# Nanobody replacements against a CheW-like domain

The target is a CheW-like domain-containing protein from an unclassified member of candidate division Zixibacteria.

Target sequence: MKQYLCFKVRGHLLGIDISNVIEIMKPESNRLSSLTSESGTFEFQGRTLTAIHLGDVLLGEQVKYDTSNRVLISRLGDLKAGLIVDSAEEILRITDEKINPPDSASTPLNREFLEGYIALEERNIYLVSTEKLQNLVRVS

Starting nanobody, numbered sequentially: QVQLQESGGGLVQAGGSLRLSCAASGNVNILNAMGWYRQAPGKEREFVAGIKLAQIYYADSVKGRFTISRDNAKNTVYLQMNSLKPEDTAVYYCAAEDINGDYLYWGQGTQVTVSS

Folding the sequences together gives this model.
């Protein structure tokens, strides 16, 4: 049984393997400038992490984030980063659903950063690739 | 709409063990955390142990004695309490947090009494 954390970015439903999600963090209002699309890093538990703005990465949409956003503190291979998303939605548990290759989807999302998608009756859930996202992490 | 049901409380002698269970029902897919708080008479409710996504947390007062675990198929968390002390006497409450961190859900509580 595989489990995905489902979340939204600009109305698109996405998923990430939940075993790679360390925490779902709320942005604090006094730290919003560190989480904007121009911010490269932020502080988490005494560590500096790269902020990856998934709206920018997947859609080229640069928008200011506010306290309604969430940060998925995520393991990307051997590295950690914060994925800026609009909201967390639910945990999807799959046993028999097939993961379809990203090339077969009709989507405006940048397929470079997708590992595939799950087709559901009313919508698709696009799965982000932690391997591909790892390439965006800045090492100081 | 999430409901939490605790079980496993009771009376035990100091040095003994108890295992608490908390089963979640309803819209459980929106939960990212489950855990335990306790409230002794005349004291504030305090955190005991929790599982949040893949992370486990313990209060300092219970580290090494209590173990939290989860059965995802049953949407149930367990608190194995070993080496119990009279100071562990309290009502133990199951708690759950929604995936966005906006709401806390509480169980009704289960009494744990540790006699000396």
């Amino acid at each position: 049984m595989k489990q995905y954390l489902c979340f939204k970015v600009r109305g698109h439903l996405l998923g990430i393997d939940i075993s790679n999600v360390i925490e779902i963090m709320k942005p604090e209002s006094n730290r919003l400038s560190s989480l904007t699309s121009e911010s490269g890093t932020f502080e988490f538990q005494g560590r500096t992490l790269t902020a990856i703005h998934l709206g920018d990465v997947l859609l080229g949409e640069q928008v200011k984030y506010d306290t309604s956003n969430r940060v998925l503190i995520s393991r990307l291979g051997d590295l950690k980063a914060g994925l800026i998303v609009d909201s967390a939605e639910e945990i999807l548990r799959i046993t028999d659903e097939k993961i379809n290759p990203p090339d077969s989807a009709s989507t405006p999302l940048n397929r470079e950063f997708l590992e595939g998608y799950i087709a559901l009756e009313e919508r698709n859930i696009y799965l982000v690739s932690t391997e591909k996202l790892q390439n965006l992490v800045r090492v100081s | 709409q999430v409901q939490l049901q605790e079980s496993g409380g009771g009376l035990v002698q100091a040095g003994g063990s108890l295992r608490l269970s908390c089963a979640a029902s309803g819209n459980v897919n929106i939960l990212n955390a489950m855990g335990w708080y306790r409230q002794a008479p005349g004291k504030e409710r305090e955190f005991v142990a929790g599982i949040k996504l893949a992370q486990i947390y313990y209060a300092d007062s219970v580290k090494g004695r209590f173990t939290i675990s989860r059965d995802n198929a049953k949407n149930t968390v367990y608190l194995q309490m070993n080496s119990l002390k009279p100071e562990d006497t309290a009502v133990y409450y199951c708690a759950a947090e929604d995936i966005n961190g906006d709401y806390l859900y509480w169980g009704q509580g289960t009494q744990v009494t540790v006699s000396s």

All structures and binding outcomes here are predicted, not measured.

## Round 1

Do N29V and G101Y together damage predicted binding?

Result: They do, so the parent (the best design so far) stays. In CDR1, Val29 keeps the backbone hydrogen bond to target Ile91 but loses the bond to Arg93. In CDR3, Tyr101 trades a bond to target Lys26 for bonds to Glu23 and Ile24. Binder Asp102 also loses its salt bridge to target Arg70.

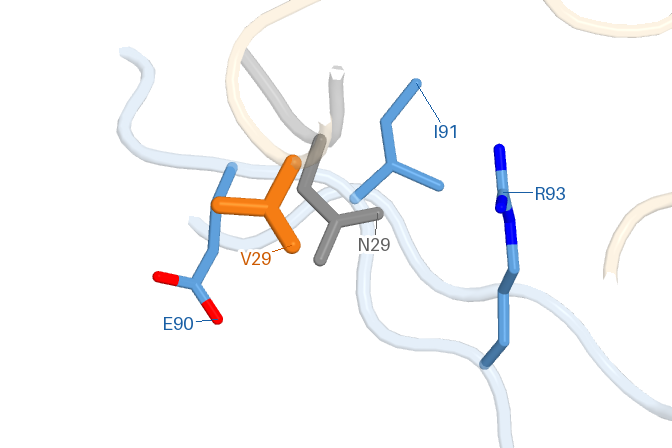
N29V beside target Glu90, Ile91 and Arg93, with the old side chain gray, the new one orange and the target blue. Throughout, dashed lines are the polar contacts of just the one model drawn; the description keeps to bonds found in a majority of the models.

## Round 2

Is the I99D variant predicted to bind more or less avidly than the parent?

Result: Far less avidly, with no reliable pose. The parent's CDR3 Ile99 packs against target Leu5, Ile24, Ala88, Glu90 and Ile91. Burying a negative charge in this largely hydrophobic patch is probably costly.

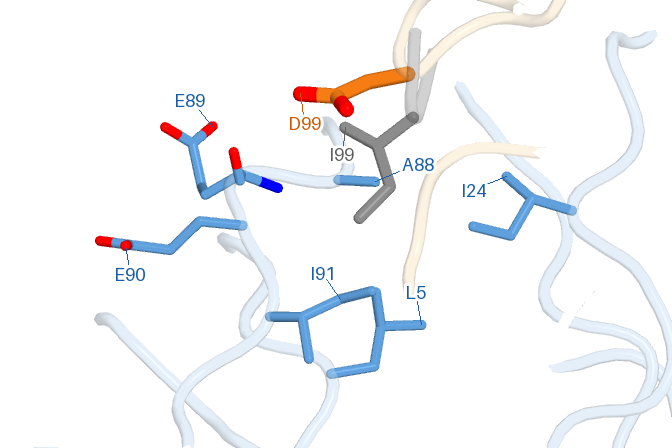
I99D, overlaid on the parent's pose, near target Leu5, Ile24 and Ile91.

## Round 3

True or false: the N29Y, L53V, N100E variant is predicted to bind less tightly.

Result: True, by a wide margin, and its placement is uncertain. In the parent, CDR2 Leu53 rests on target Ile18, Val21, Glu23 and Ile24, while CDR3 Asn100 hydrogen-bonds to target Arg70 and Ala88. No single replacement can be blamed.

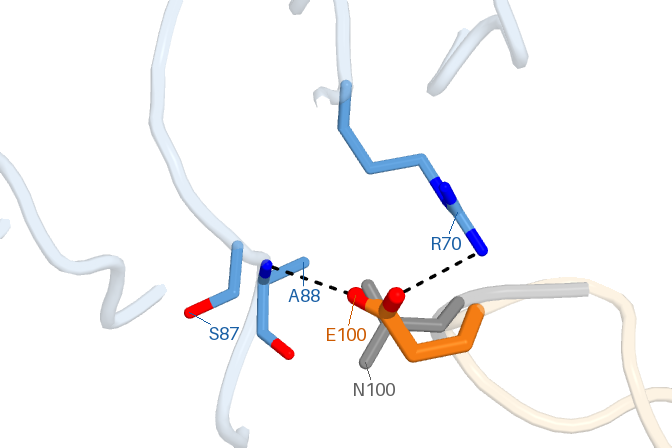
N100E beside target Arg70, Ser87 and Ala88.

## Round 4

Do N29G, L53P and D102S improve, impair or maintain predicted binding?

Result: They likely impair it severely, and no convincing complex emerges. Proline constrains the CDR2 backbone, glycine may loosen CDR1, and serine cannot reproduce Asp102's salt bridges to target Lys26 and Arg70. Any of these could contribute.

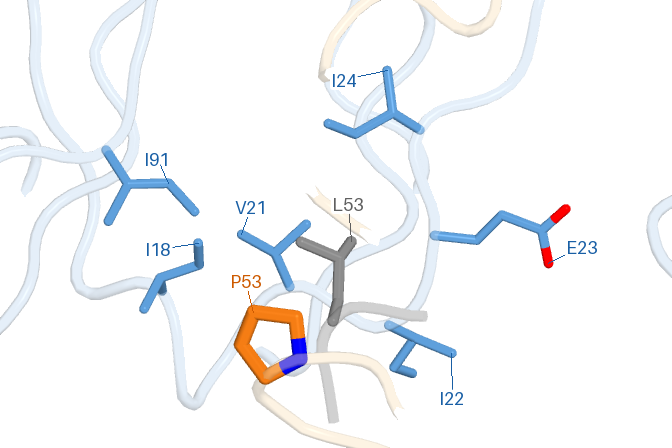
L53P near target Ile18, Val21 and Ile24.

## Round 5

What does L53Y do to predicted affinity?

Result: It lowers it sharply, leaving the docking unresolved. Tyrosine's broad, rigid ring may fit poorly where leucine meets target Ile18, Val21 and Ile24.

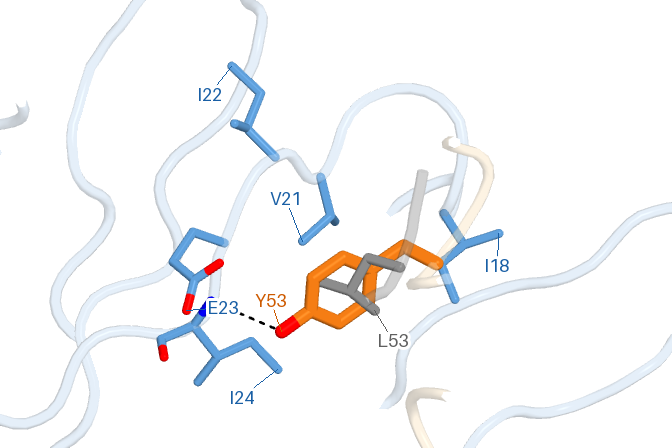
L53Y beside target Ile18, Val21, Glu23 and Ile24.

## Round 6

Does L53R damage predicted binding?

Result: It does, badly, and no dependable pose appears. Arginine could in principle pair with target Glu23, but a long, charged side chain seems ill suited to leucine's mostly nonpolar seat.

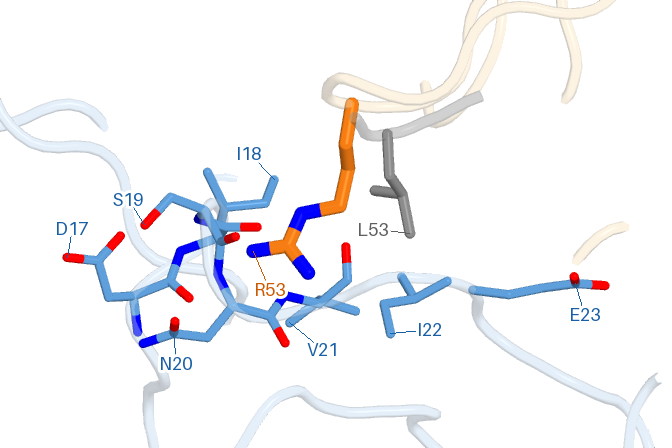
L53R, overlaid on the parent's pose, near target Asp17, Ile18, Val21 and Glu23.

## Round 7

Is the I99L variant expected to bind more or less avidly?

Result: More avidly, and it becomes the parent. Leucine keeps the packing on target Leu5, Ile24, Glu90 and Ile91 but drops Ala88. The contacts do not explain the gain; branching farther from the backbone may simply fit better.

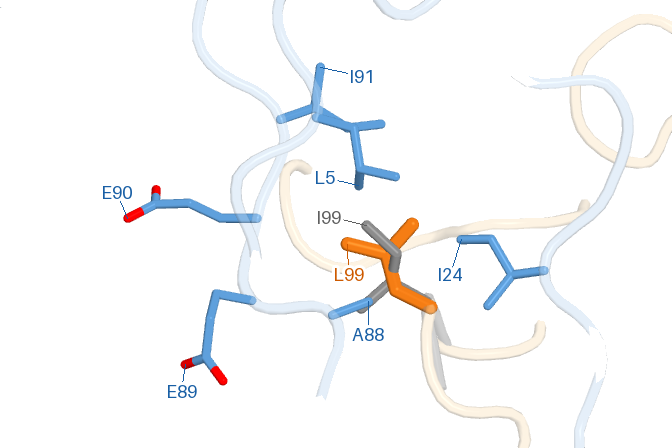
I99L among target Leu5, Ile24, Ala88 and Ile91.

## Round 8

True or false: L53P, L99Q and N100E together weaken predicted binding.

Result: True, greatly, with no trustworthy pose. Both binder leucines that lie on hydrophobic target surface are removed, and Asn100 gives way to a longer, charged residue. Their effects cannot be separated.

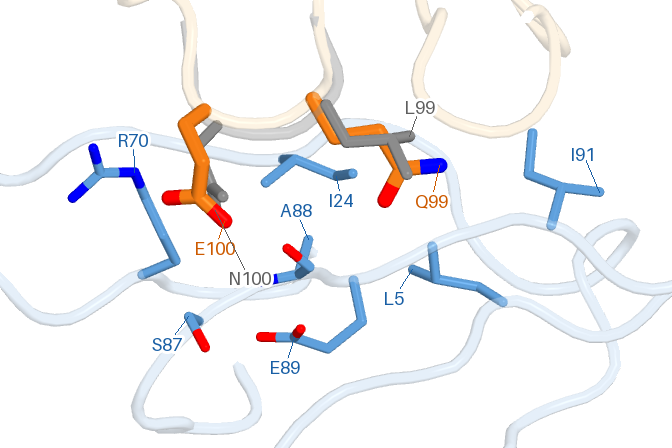
L99Q and N100E, overlaid on the parent's pose, near target Leu5, Arg70 and Ala88.

## Round 9

Do N29S, A33S and A54L improve, impair or maintain predicted binding?

Result: They likely improve it, and all are carried forward. CDR2 Leu54 packs on target Ile18 and Ser19, where alanine made no lasting contact. Ser29 keeps the backbone bond to target Ile91 but gives up Arg93, which the binder's framework Asn72 now touches. Ser33 has no stable contact. The added packing is a plausible cause, though untested alone.

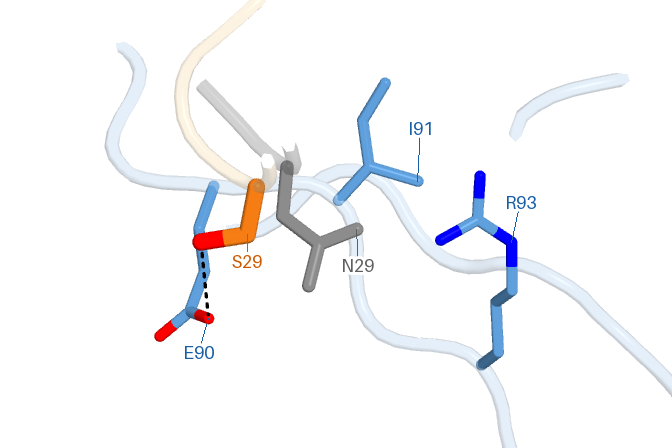
N29S beside target Glu90, Ile91 and Arg93.

## Round 10

What do S29Q and L53Y do to predicted affinity?

Result: They lower it steeply. Gln29 keeps the backbone bond to target Ile91 and packs on Glu90. Tyr53 touches target Ile18, Val21 and Ile24 but loses Glu23. Tyrosine is the likelier cause, given its effect alone in round 5.

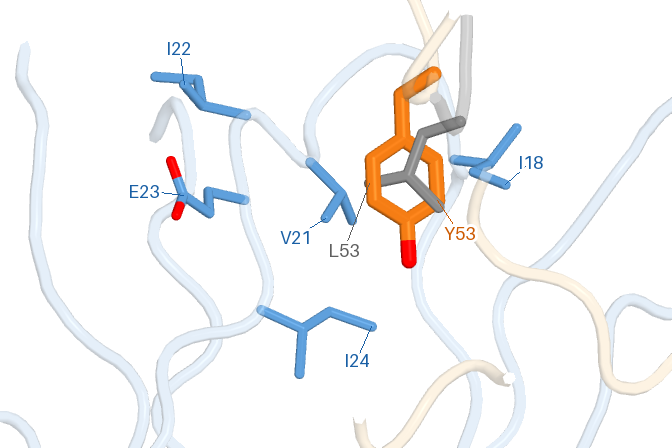
L53Y near target Ile18, Val21, Glu23 and Ile24.

## Round 11

Do S29T, L53V and N100E damage predicted binding?

Result: They do, heavily. Thr29 holds the backbone bond, and Glu100 even adds a salt bridge to target Arg70. However, the shorter Val53 loses target Glu23 and Ile24, binder Leu54 leaves target Ile18, and binder Leu99 leaves target Ile24. The new polar contacts apparently cannot repay the lost packing.

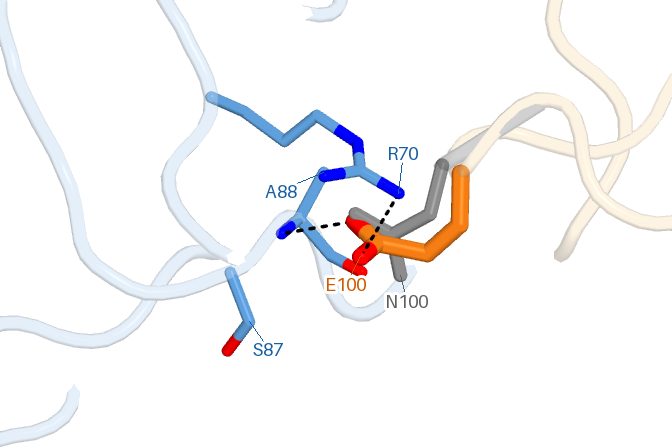
N100E near target Arg70, Ser87 and Ala88.

## Round 12

Is the L99Y, G101T, D102L variant predicted to bind more or less avidly?

Result: Far less avidly, and its position on the target is unclear. Tyr99 may crowd the hydrophobic patch, Thr101 may restrict the loop where glycine bonded to target Lys26, and Leu102 cannot form aspartate's salt bridges.

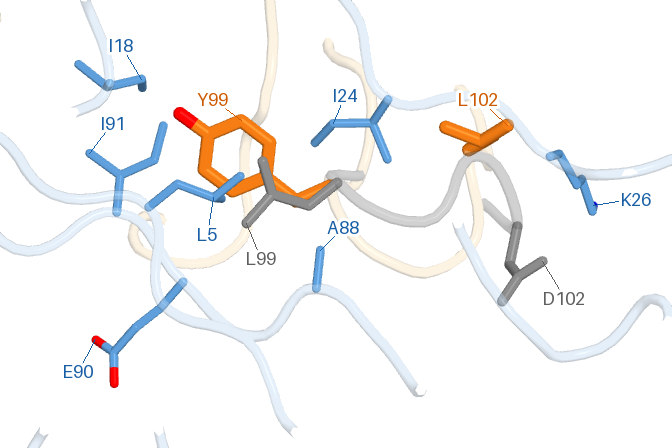
L99Y and D102L, overlaid on the parent's pose, near target Leu5, Ile24 and Lys26.

## Round 13

True or false: the N100L variant is expected to bind less tightly.

Result: True, much less tightly. Leucine keeps the backbone bond and packing with target Arg70, but lacks the amide that bonded to the backbone of target Ala88. Binder Leu99 also loses target Ile24, and binder Gly101 loses target Lys26, suggesting that asparagine helps position CDR3.

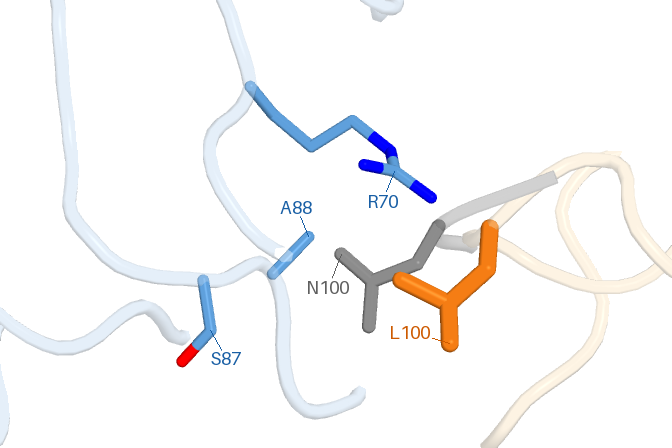
N100L beside target Arg70, Ser87 and Ala88.

## Round 14

Do I30L, L53I and L54I improve, impair or maintain predicted binding?

Result: They likely impair it greatly. Leu30, like the isoleucine before it, only grazes the target, and Ile53 keeps leucine's partners. Ile54 shifts from target Ile18 and Ser19 to Val21 and Ile22, while binder Asn72 loses target Arg93. Branching next to the backbone may reposition CDR2, though the cause is not isolated.

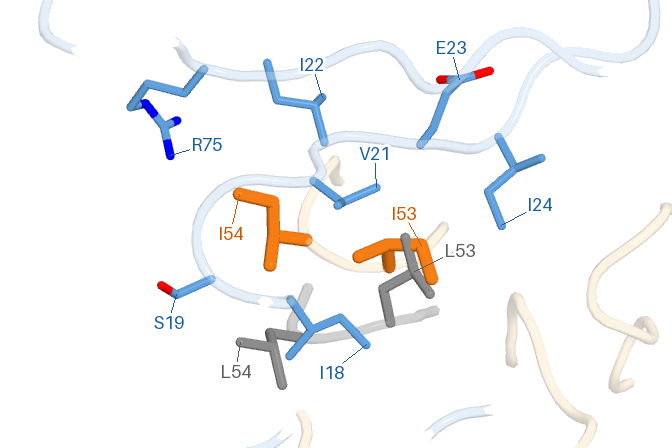
L53I and L54I near target Ile18, Ser19, Val21 and Ile22.

## Round 15

What do N32G and M34I do to predicted affinity?

Result: They raise it, and both join the parent. Neither CDR1 position holds a lasting target contact before or after, and binder Leu99 loses a contact with target Ala88 that it had regained. The contacts offer no explanation; an indirect effect on loop shape is possible.

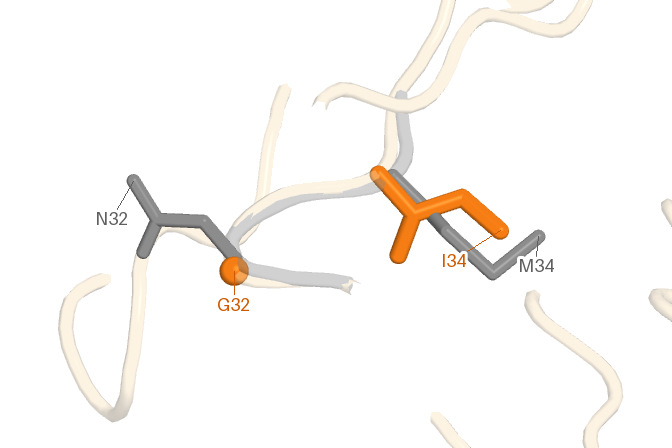
N32G and M34I, with no target residue close enough to draw.

## Round 16

Do K52L and L99F damage predicted binding?

Result: They do, severely. CDR2 Leu52 loses lysine's faint contact with target Glu23. Phe99 keeps leucine's partners and adds target Ile18 and Ala88, while binder Asn72 loses target Arg93. The ring may be too bulky despite touching more, but K52L could also be responsible.

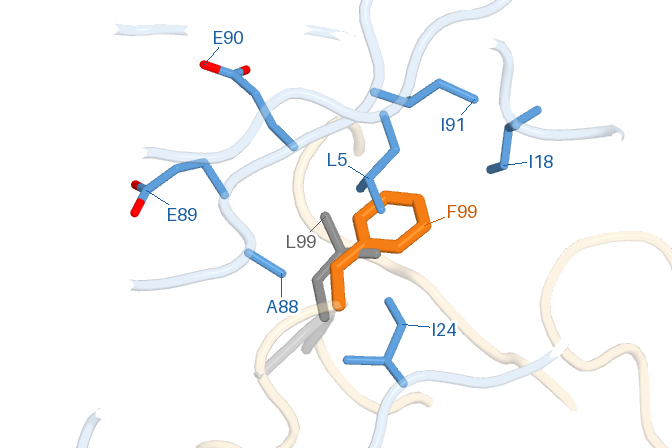
L99F among target Leu5, Ile18, Ile24 and Ile91.

## Round 17

Is the S29N, N100T variant predicted to bind more or less avidly?

Result: Less avidly. Asn29 restores the bond to target Arg93 but forfeits one that serine makes to target Glu90 in this parent. Thr100 keeps only the backbone bond to target Arg70. As in round 13, losing the bond to target Ala88 may matter.

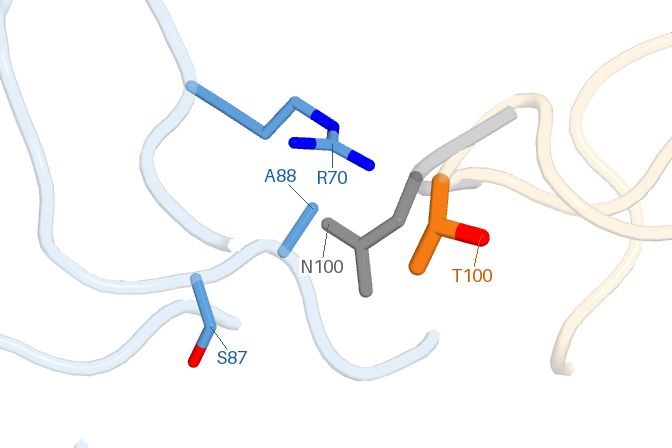
N100T beside target Arg70, Ser87 and Ala88.

## Round 18

True or false: L53F and L99H together weaken predicted binding.

Result: True, drastically, and no credible pose forms. Rings replace both leucines that pack on target Ile24. Phenylalanine's bulk, histidine's polarity or both may spoil the fit.

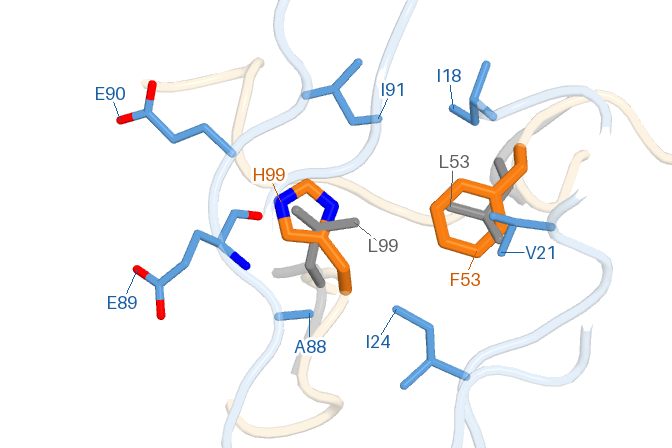
L99H and L53F near target Ile18, Val21, Ile24 and Ile91.

## What this target wants

The best design is the round 15 parent, carrying N29S, N32G, A33S, M34I, A54L and I99L. It is predicted to bind far better than the start, with a confidently modelled interface.

Final sequence: QVQLQESGGGLVQAGGSLRLSCAASGNVSILGSIGWYRQAPGKEREFVAGIKLLQIYYADSVKGRFTISRDNAKNTVYLQMNSLKPEDTAVYYCAAEDLNGDYLYWGQGTQVTVSS

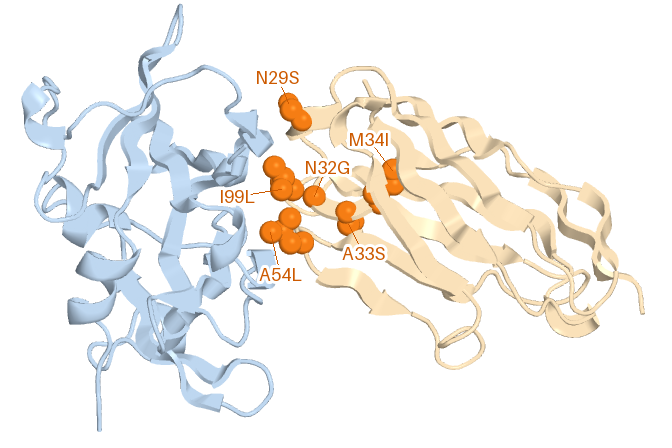
The final complex, with the target pale blue, the binder pale orange and side chains that differ from the start as orange spheres.

The predictions favor leucine at binder positions 53 and 99, covering the target's hydrophobic surface around Leu5, Val21, Ile24 and Ile91. Leu54 extends that cover to target Ile18 and Ser19, although its benefit appears only in combination, as does that of Gly32, Ser33 and Ile34.

Around this core they favor small or polar residues. Binder Asn100 bonds to target Arg70 and Ala88, binder Gly101 bonds through its backbone to target Lys26, and binder Asp102 pairs with target Lys26 and Arg70. Binder Ser29 bonds to target Glu90 and Ile91, though its backbone bond to Ile91 tolerates several side chains.

The clearest things to avoid are tyrosine or arginine at binder position 53, aspartate at 99 and leucine at 100, each predicted to be very costly alone. Rings at 99 and glutamate at 100 also fare poorly, but only appear alongside other replacements. Overall, the predictions favor well-fitted aliphatic packing and preserved hydrogen bonds over extra bulk or added charge.